Designing a minibinder against a sensor histidine kinase

The target was a sensor histidine kinase from Gammaproteobacteria, possibly a single domain of it.

Target sequence: REDDNIDLTQALKNLTEGVPGLDIHLELPPRFGVDDPKRAQVLLRCAQEIITNTVRHAGARNLWLRFERSADRQMIVHARDDGHGATQVRQGNGLTGMRERLAQFGGRLDIHTGKGRGFALDASLPLESRA

Starting binder: MSLSEEIRELFREFLEYIRENVEDDELFESLFSKLLEFMALDPLDEETLERFMSVLSPEERKIFEEFLRERR

Co-folded model of the target and the binder:
Amino acid sequence: REDDNIDLTQALKNLTEGVPGLDIHLELPPRFGVDDPKRAQVLLRCAQEIITNTVRHAGARNLWLRFERSADRQMIVHARDDGHGATQVRQGNGLTGMRERLAQFGGRLDIHTGKGRGFALDASLPLESRA
Amino acid sequence: MSLSEEIRELFREFLEYIRENVEDDELFESLFSKLLEFMALDPLDEETLERFMSVLSPEERKIFEEFLRERR
């Protein structure tokens, strides 16, 4: 019995609605879906860690979270908040773990911030391994 | 209000409690992220709540129990 089966679209909607003190604007591509359960879990974990960091460290009221499918068969995650930003990126266990999970599939994580420009994150996750 | 909606509201209230009361960054990250993981599920039921409690560390469980006591 699949008690923990996750519909990624619904899970992201549940995750992004009702976070206290933060309005999350979720944008999904037209045919959003990932057949590999492990990759789907990585994307969900990325969203969870992004939200956690935004709530803890950004002082933001808004988070824009967008998923897009690239021509190179990657899922791209764009996250940006309207917080104060930082002169330095805070590297907690969650961000380190996210980088490691993405790297297991050949993915990448870029984090950008600037004073008064908020916090921005771009993650890529290859949707298939090269044979 | 359905049971699922009640548990989801409980979880939202606990998110706010964690945000207001947990000072340690590692503890905050661990507890907040665990709660978000369970909030992603649908529907939420008593089994979900039991599983959430089962993955909490002793320190995290103490925080949740304090929250419940204050909530009445």

Binding was never measured, and every structure and outcome here is a computational prediction.

The first variant was L36A+E47Q, and the predicted verdict was detrimental. Leu36, in the binder's second helix, had nestled against target Leu15, Gln48 and Ile51, whereas alanine reached only Gln48. Binder Phe32 also shifted from target Val55 to Ile51. Position 47, in the binder's third helix, had no lasting contact either way, so lost hydrophobic packing at 36 was the likelier cause.

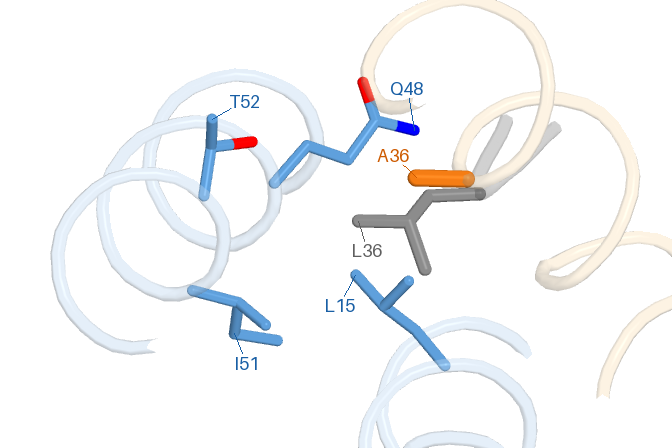
L36A beside target Leu15, Gln48, Ile51 and Thr52, with the old side chain in gray, the new one in orange and the target's residues in blue. Dashes in these pictures mark polar contacts in a single prediction; some don't hold up in repeat predictions, and the text doesn't count them.

With L15M, predicted target binding was preserved. Leucine and methionine at this first-helix position both rested against target Pro20, as suits two similarly sized nonpolar side chains. The hydrogen bond from binder Ser33 to target Thr52 disappeared at no evident cost. The starting sequence remained the working design.

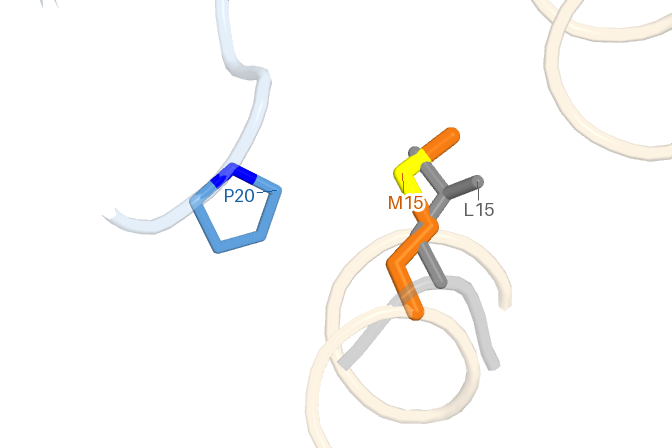
L15M next to target Pro20.

Provided R12L+R19M was present, the binder's hold was expected to loosen greatly. Both first-helix positions kept their partners, 12 against target Gly18 and 19 against target Val55, while binder Ala40 lost touch with target Leu44. Replacing two positive charges with nonpolar groups may have mattered, but the contacts did not explain so large a drop.

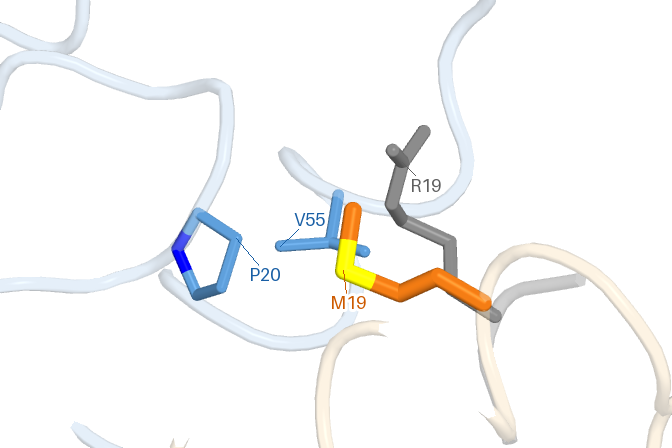
R19M near target Pro20 and Val55.

Modelled binding with F32N+S33Y worsened sharply. In the binder's second helix, Phe32 had covered target Thr52 and Val55, and binder Ser33 had hydrogen-bonded to that threonine. Afterward the binder could not be placed reliably on the target at all. Losing the aromatic packing or crowding in a tyrosine next door could each have been responsible.

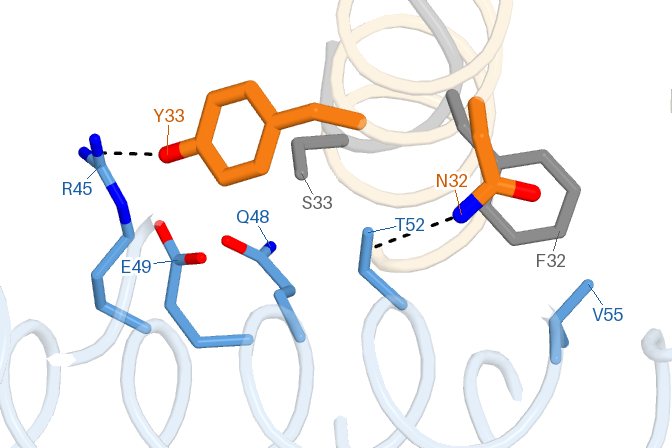
F32N+S33Y with target Arg45, Gln48, Glu49, Thr52 and Val55.

For E16R+A40G, the computed verdict was strongly detrimental. Binder Arg16 lay against target Pro20 as the glutamate had. Binder Ala40 had fitted against target Ala11 and Leu44 and made a backbone hydrogen bond to target Asn14, but glycine only grazed that area. Glycine removes a methyl group and tends to destabilize helices, a plausible explanation, although the charge reversal at 16 could also have contributed.

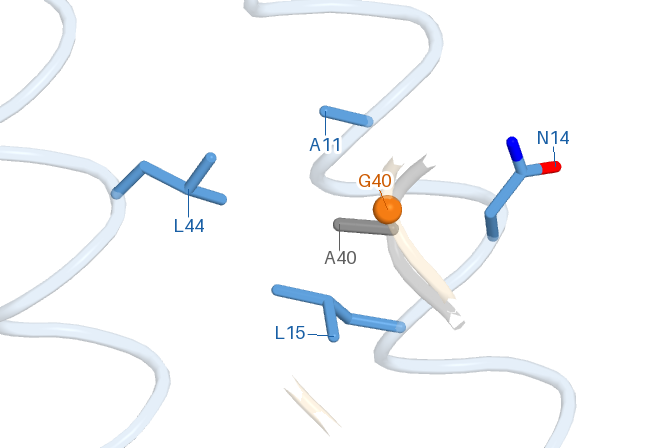
A40G among target Ala11, Asn14, Leu15 and Leu44.

In the D25Y+E29N variant, predicted target binding was greatly diminished. Asp25, in the binder's second helix, had formed a salt bridge with target Arg56, and tyrosine merely leaned on that arginine. Binder Asn29 removed a negative charge near target Glu49 but only brushed target Thr52 and Arg56. Any relief from repulsion was apparently outweighed, perhaps by the lost salt bridge.

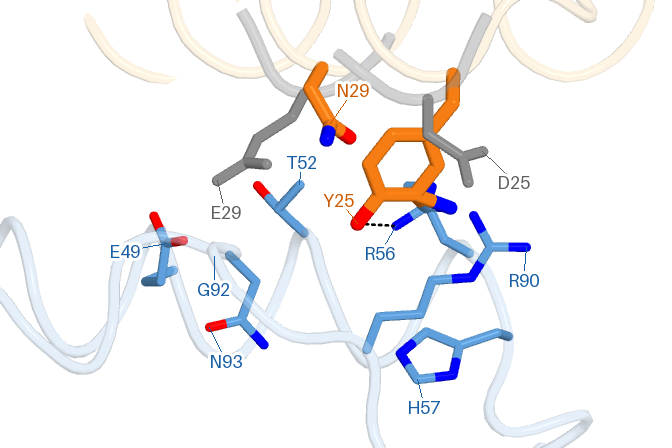
D25Y+E29N with target residues including Glu49, Thr52, Arg56 and His57.

With S33N+M53E in place, the binder's hold was predicted to tighten. Binder Ser33 had hydrogen-bonded only to target Thr52. The longer asparagine kept that bond, packed against the threonine and added a hydrogen bond to target Glu49, so an amide seemed well suited to this polar patch. Binder position 53, in the third helix, made no persistent contact, though its effect was not tested separately. Both edits entered the working design.

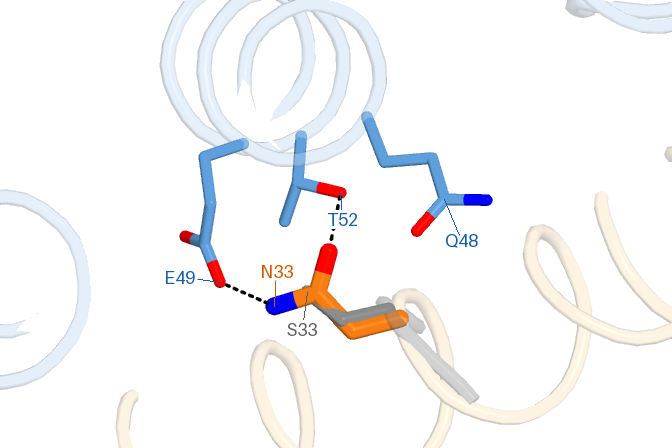
S33N beside target Gln48, Glu49 and Thr52.

Predicted binding with E16I worsened. Isoleucine still met target Pro20, and new hydrogen bonds even appeared from binder Arg19 and Glu29 to the target backbone at Pro20 and Gly94, respectively. These contacts did not account for the decline, but a greasier side chain beside the proline was evidently no automatic gain.

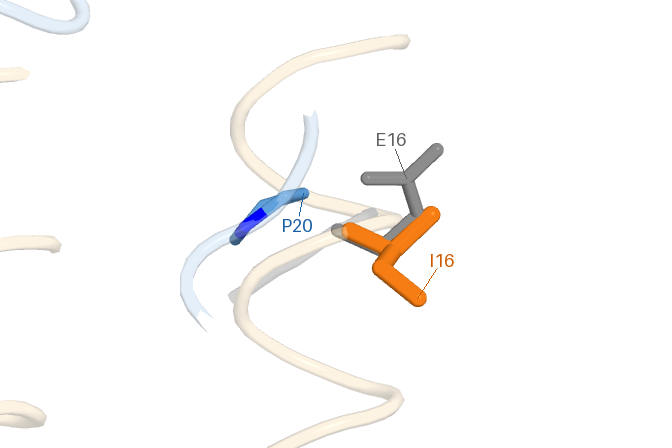
E16I next to target Pro20.

The E50K variant came out as inconsequential in the prediction and was not kept. Neither glutamate nor lysine at this third-helix position engaged the target consistently, which probably explained why reversing the charge did so little. Binder Met39 picked up a contact with target Gly18 without apparent benefit.

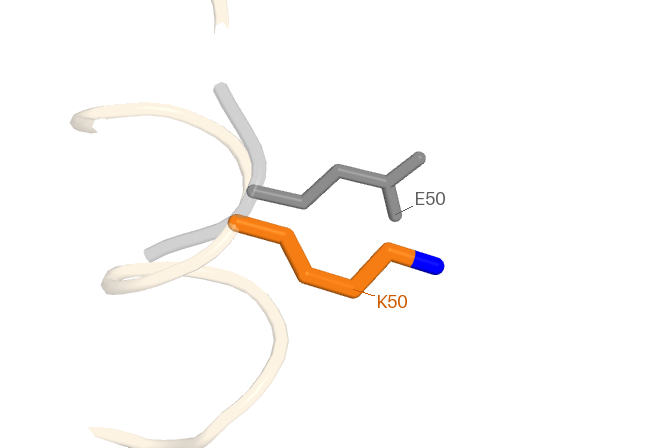
E50K, with no target residue close enough to be drawn.

With R8K, computed target binding was diminished. In the working design, first-helix Arg8 only skimmed target Asn14, and lysine had no regular partner. The charge was unchanged, so arginine's longer reach or broader head group may have counted, but such a faint contact offered only a weak explanation.

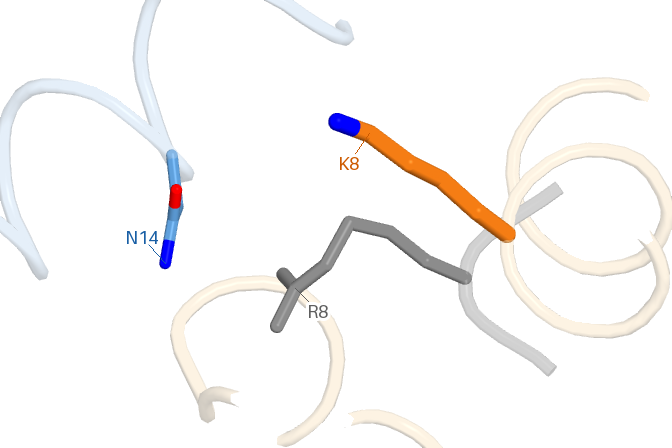
R8K near target Asn14.

Provided E16Q+P43D was present, the binder's grip was expected to tighten. Binder Gln16 stayed against target Pro20, keeping glutamate's shape without its charge, and binder loop position 43 had no stable contact before or after. The gains appeared nearby: binder Arg19 hydrogen-bonded to the backbone of target Pro20, and the backbone of binder Leu41 bonded to target Asn14. Removing the proline may have let the loop settle, but neither edit could be credited alone. Both were carried forward.

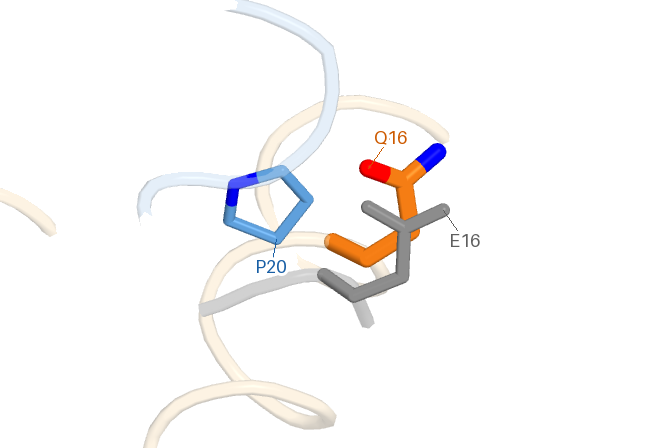
E16Q next to target Pro20.

Modelled binding with R19F+D25E worsened severely. Binder Phe19 touched target Pro20 and Val55 but could not donate arginine's hydrogen bond. Binder Glu25 kept its negative charge and still contacted target Arg56, yet the salt bridge was gone, as were the backbone hydrogen bonds to that arginine from binder loop residues Val22 and Glu23. One extra methylene may have upset a precise arrangement, though the new ring could also have displaced the loop.

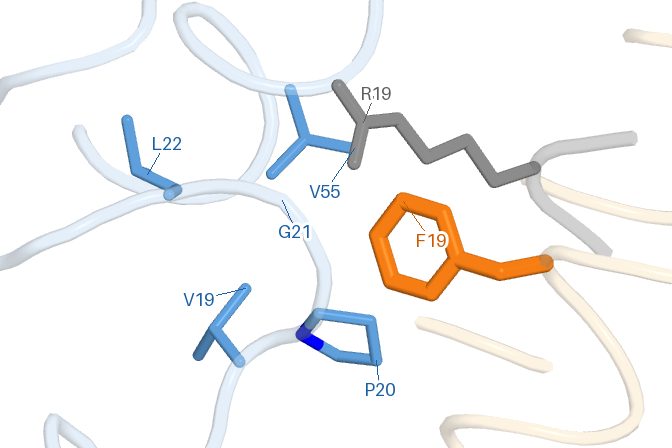
R19F among target Val19, Pro20, Gly21, Leu22 and Val55.

L15M was tried again on the updated working design, and the predicted verdict was beneficial. Methionine again sat against target Pro20. Farther away, binder Asp25 met target His57, and binder Glu29 hydrogen-bonded to that histidine and touched target Thr52, which binder Phe28 released. Since this edit had been neutral earlier, its value apparently depended on the edits adopted in between. It joined the working design.

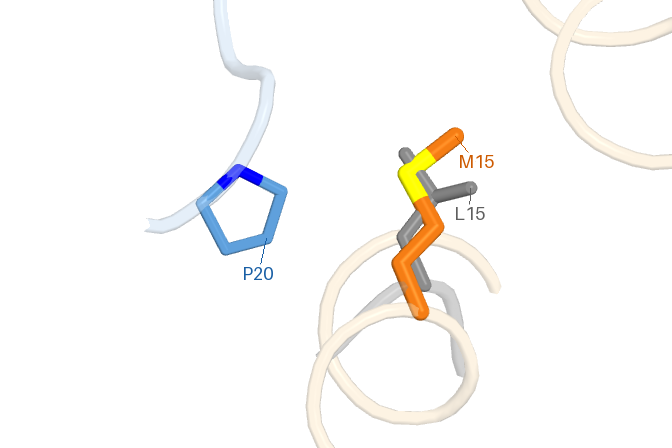
L15M alongside target Pro20.

In the D25T variant, predicted target binding was diminished. Binder Asp25 had paired with target Arg56 and rested against target His57, while the uncharged threonine made only glancing contact with the arginine. As a lone edit, this was direct evidence that the aspartate mattered, most likely through its salt bridge.

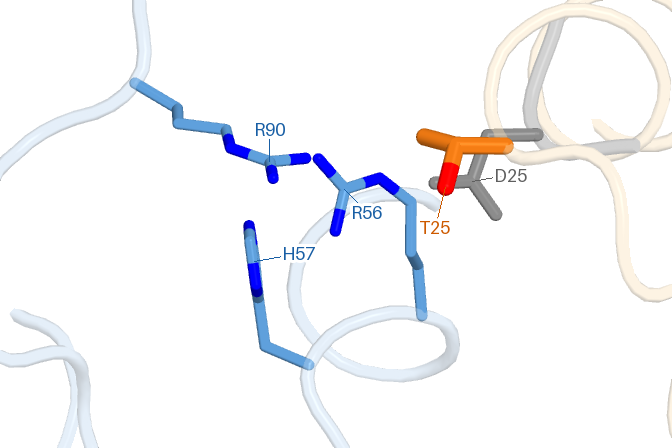
D25T with target Arg56, His57 and Arg90.

With R19I+S54A present, the binder's hold was expected to stay about the same. Binder Ile19 kept the contact with target Val55 but gave up the hydrogen bond to the backbone of target Pro20. Third-helix position 54 had no steady partner in either form. Arginine at binder position 19 thus appeared replaceable in this setting, but neither edit was kept.

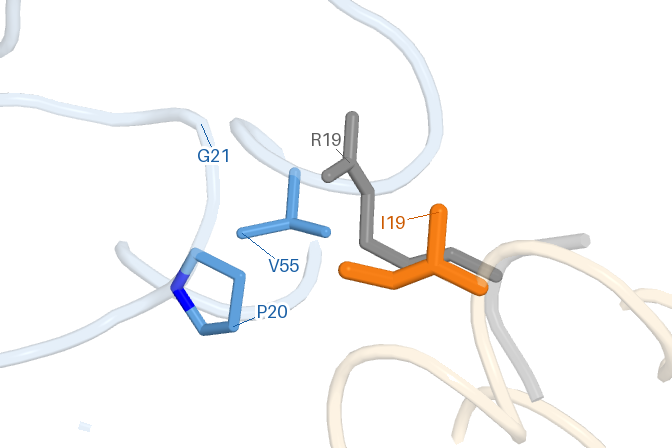
R19I near target Pro20, Gly21 and Val55.

Computed binding with E29A+D42I worsened. Binder Ala29 lost glutamate's hydrogen bond to target His57 and scarcely reached target Thr52, and binder Asp25 also parted from the histidine. In the binder's loop, Ile42 sat against target Gln10 more firmly than aspartate had. That new contact seemingly could not make up for the losses around the histidine, though the loop edit may have had its own cost.

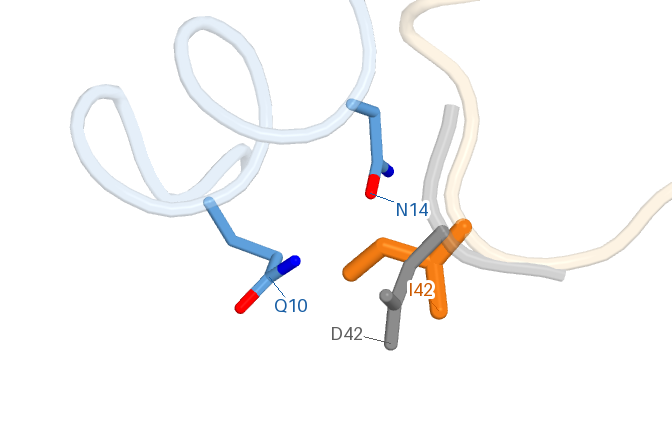
D42I beside target Gln10 and Asn14.

For D25W+E37L, the predicted verdict was heavily detrimental. Binder Trp25 lay against target Asn53 and Arg56 with no salt bridge, and the binder loop again lost both backbone hydrogen bonds to that arginine. Binder Glu29 let go of target His57 and sat near the like-charged target Glu49. Farther along the second helix, Leu37 gave up a salt bridge to target Arg45 and only brushed target Gln48. Nonpolar bulk appeared to be a poor substitute for this set of polar interactions.

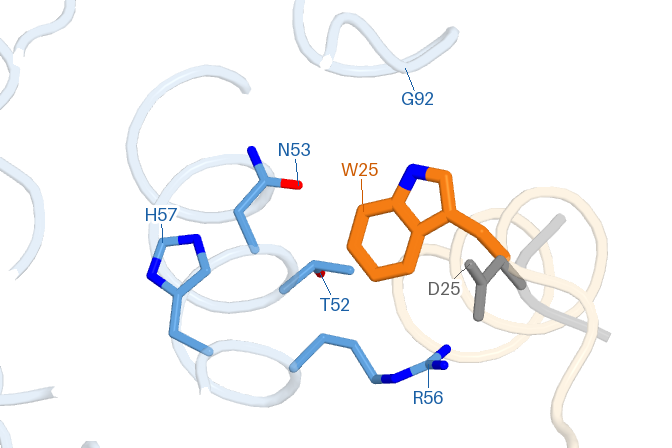
D25W among target Thr52, Asn53, Arg56, His57 and Gly92.

With E37A+E47Y, modelled target binding was preserved, and the working design stayed unchanged. Binder Ala37 lost the salt bridge to target Arg45 and hardly touched target Gln48, while binder Tyr47 found no lasting contact. That bridge therefore looked dispensable, which pointed to D25W as the likelier source of the previous variant's drop.

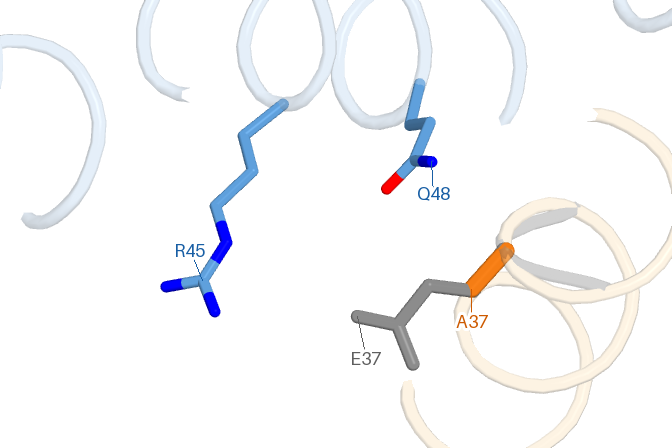
E37A near target Arg45 and Gln48.

Provided L36F+R51P was present, the binder's hold was predicted to loosen. Binder Phe36 kept leucine's partners, target Leu15, Gln48 and Ile51, and added target Thr52. However, binder Asn33 stopped packing against that threonine, and binder Asp25 and Glu29 lost target His57. The larger ring may have crowded the interface. Binder position 51 had no regular target contact here, but a proline could have disrupted the third helix, so the cause remained open.

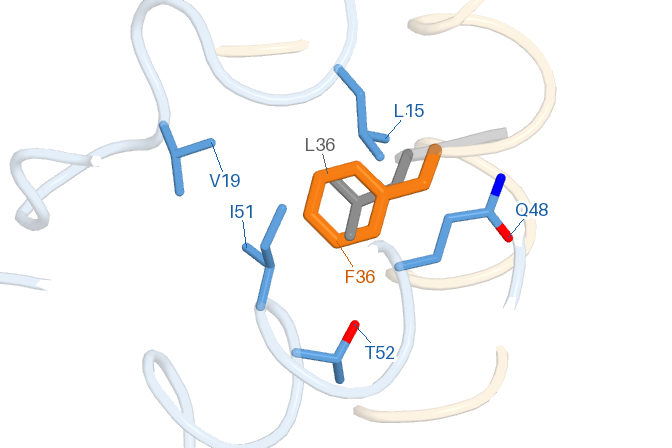
L36F among target Leu15, Val19, Gln48, Ile51 and Thr52.

The best design overall carried L15M+E16Q+S33N+P43D+M53E. It was predicted to bind far better than the starting sequence, with a confidently modelled interface.

Final binder: MSLSEEIRELFREFMQYIRENVEDDELFESLFNKLLEFMALDDLDEETLERFESVLSPEERKIFEEFLRERR

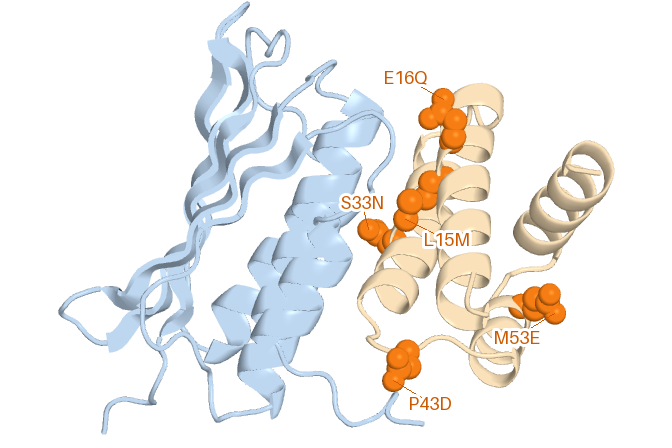
The whole final complex, with the target in pale blue, the binder in pale orange and the side chains that differ from the start as orange spheres.

The predictions favored a binder that surrounded target Arg56, using Asp25 for a salt bridge, Phe28 for packing and the backbones of Val22 and Glu23 for hydrogen bonds. Every variant that replaced the aspartate fared worse, although only threonine was tested alone. Along the binder's second helix, the preferred pattern was Glu29 bonding to target His57, aromatic Phe32 over target Thr52 and Val55, and the amide of Asn33 linking target Glu49 and Thr52. It continued with a medium-sized aliphatic Leu36 against target Leu15 and Ile51 and a small Ala40 against target Ala11, with the binder backbone at 40 and 41 bonding to target Asn14.

In the binder's first helix, the predictions favored Met15 and Gln16 against target Pro20, the methionine only once other edits were present, and arginine over lysine at position 8. Binder Arg12, beside target Gly18, was replaced only in a pair that fared badly, whereas positions 19, 37 and 50 each tolerated at least one substitution. The changes to avoid were isoleucine at 16, losing the aspartate at 25 and, on the less certain evidence of paired edits, stripping the side chain at 29, asparagine at 32 with tyrosine at 33, resizing Leu36, and putting glycine at 40 or proline at 51.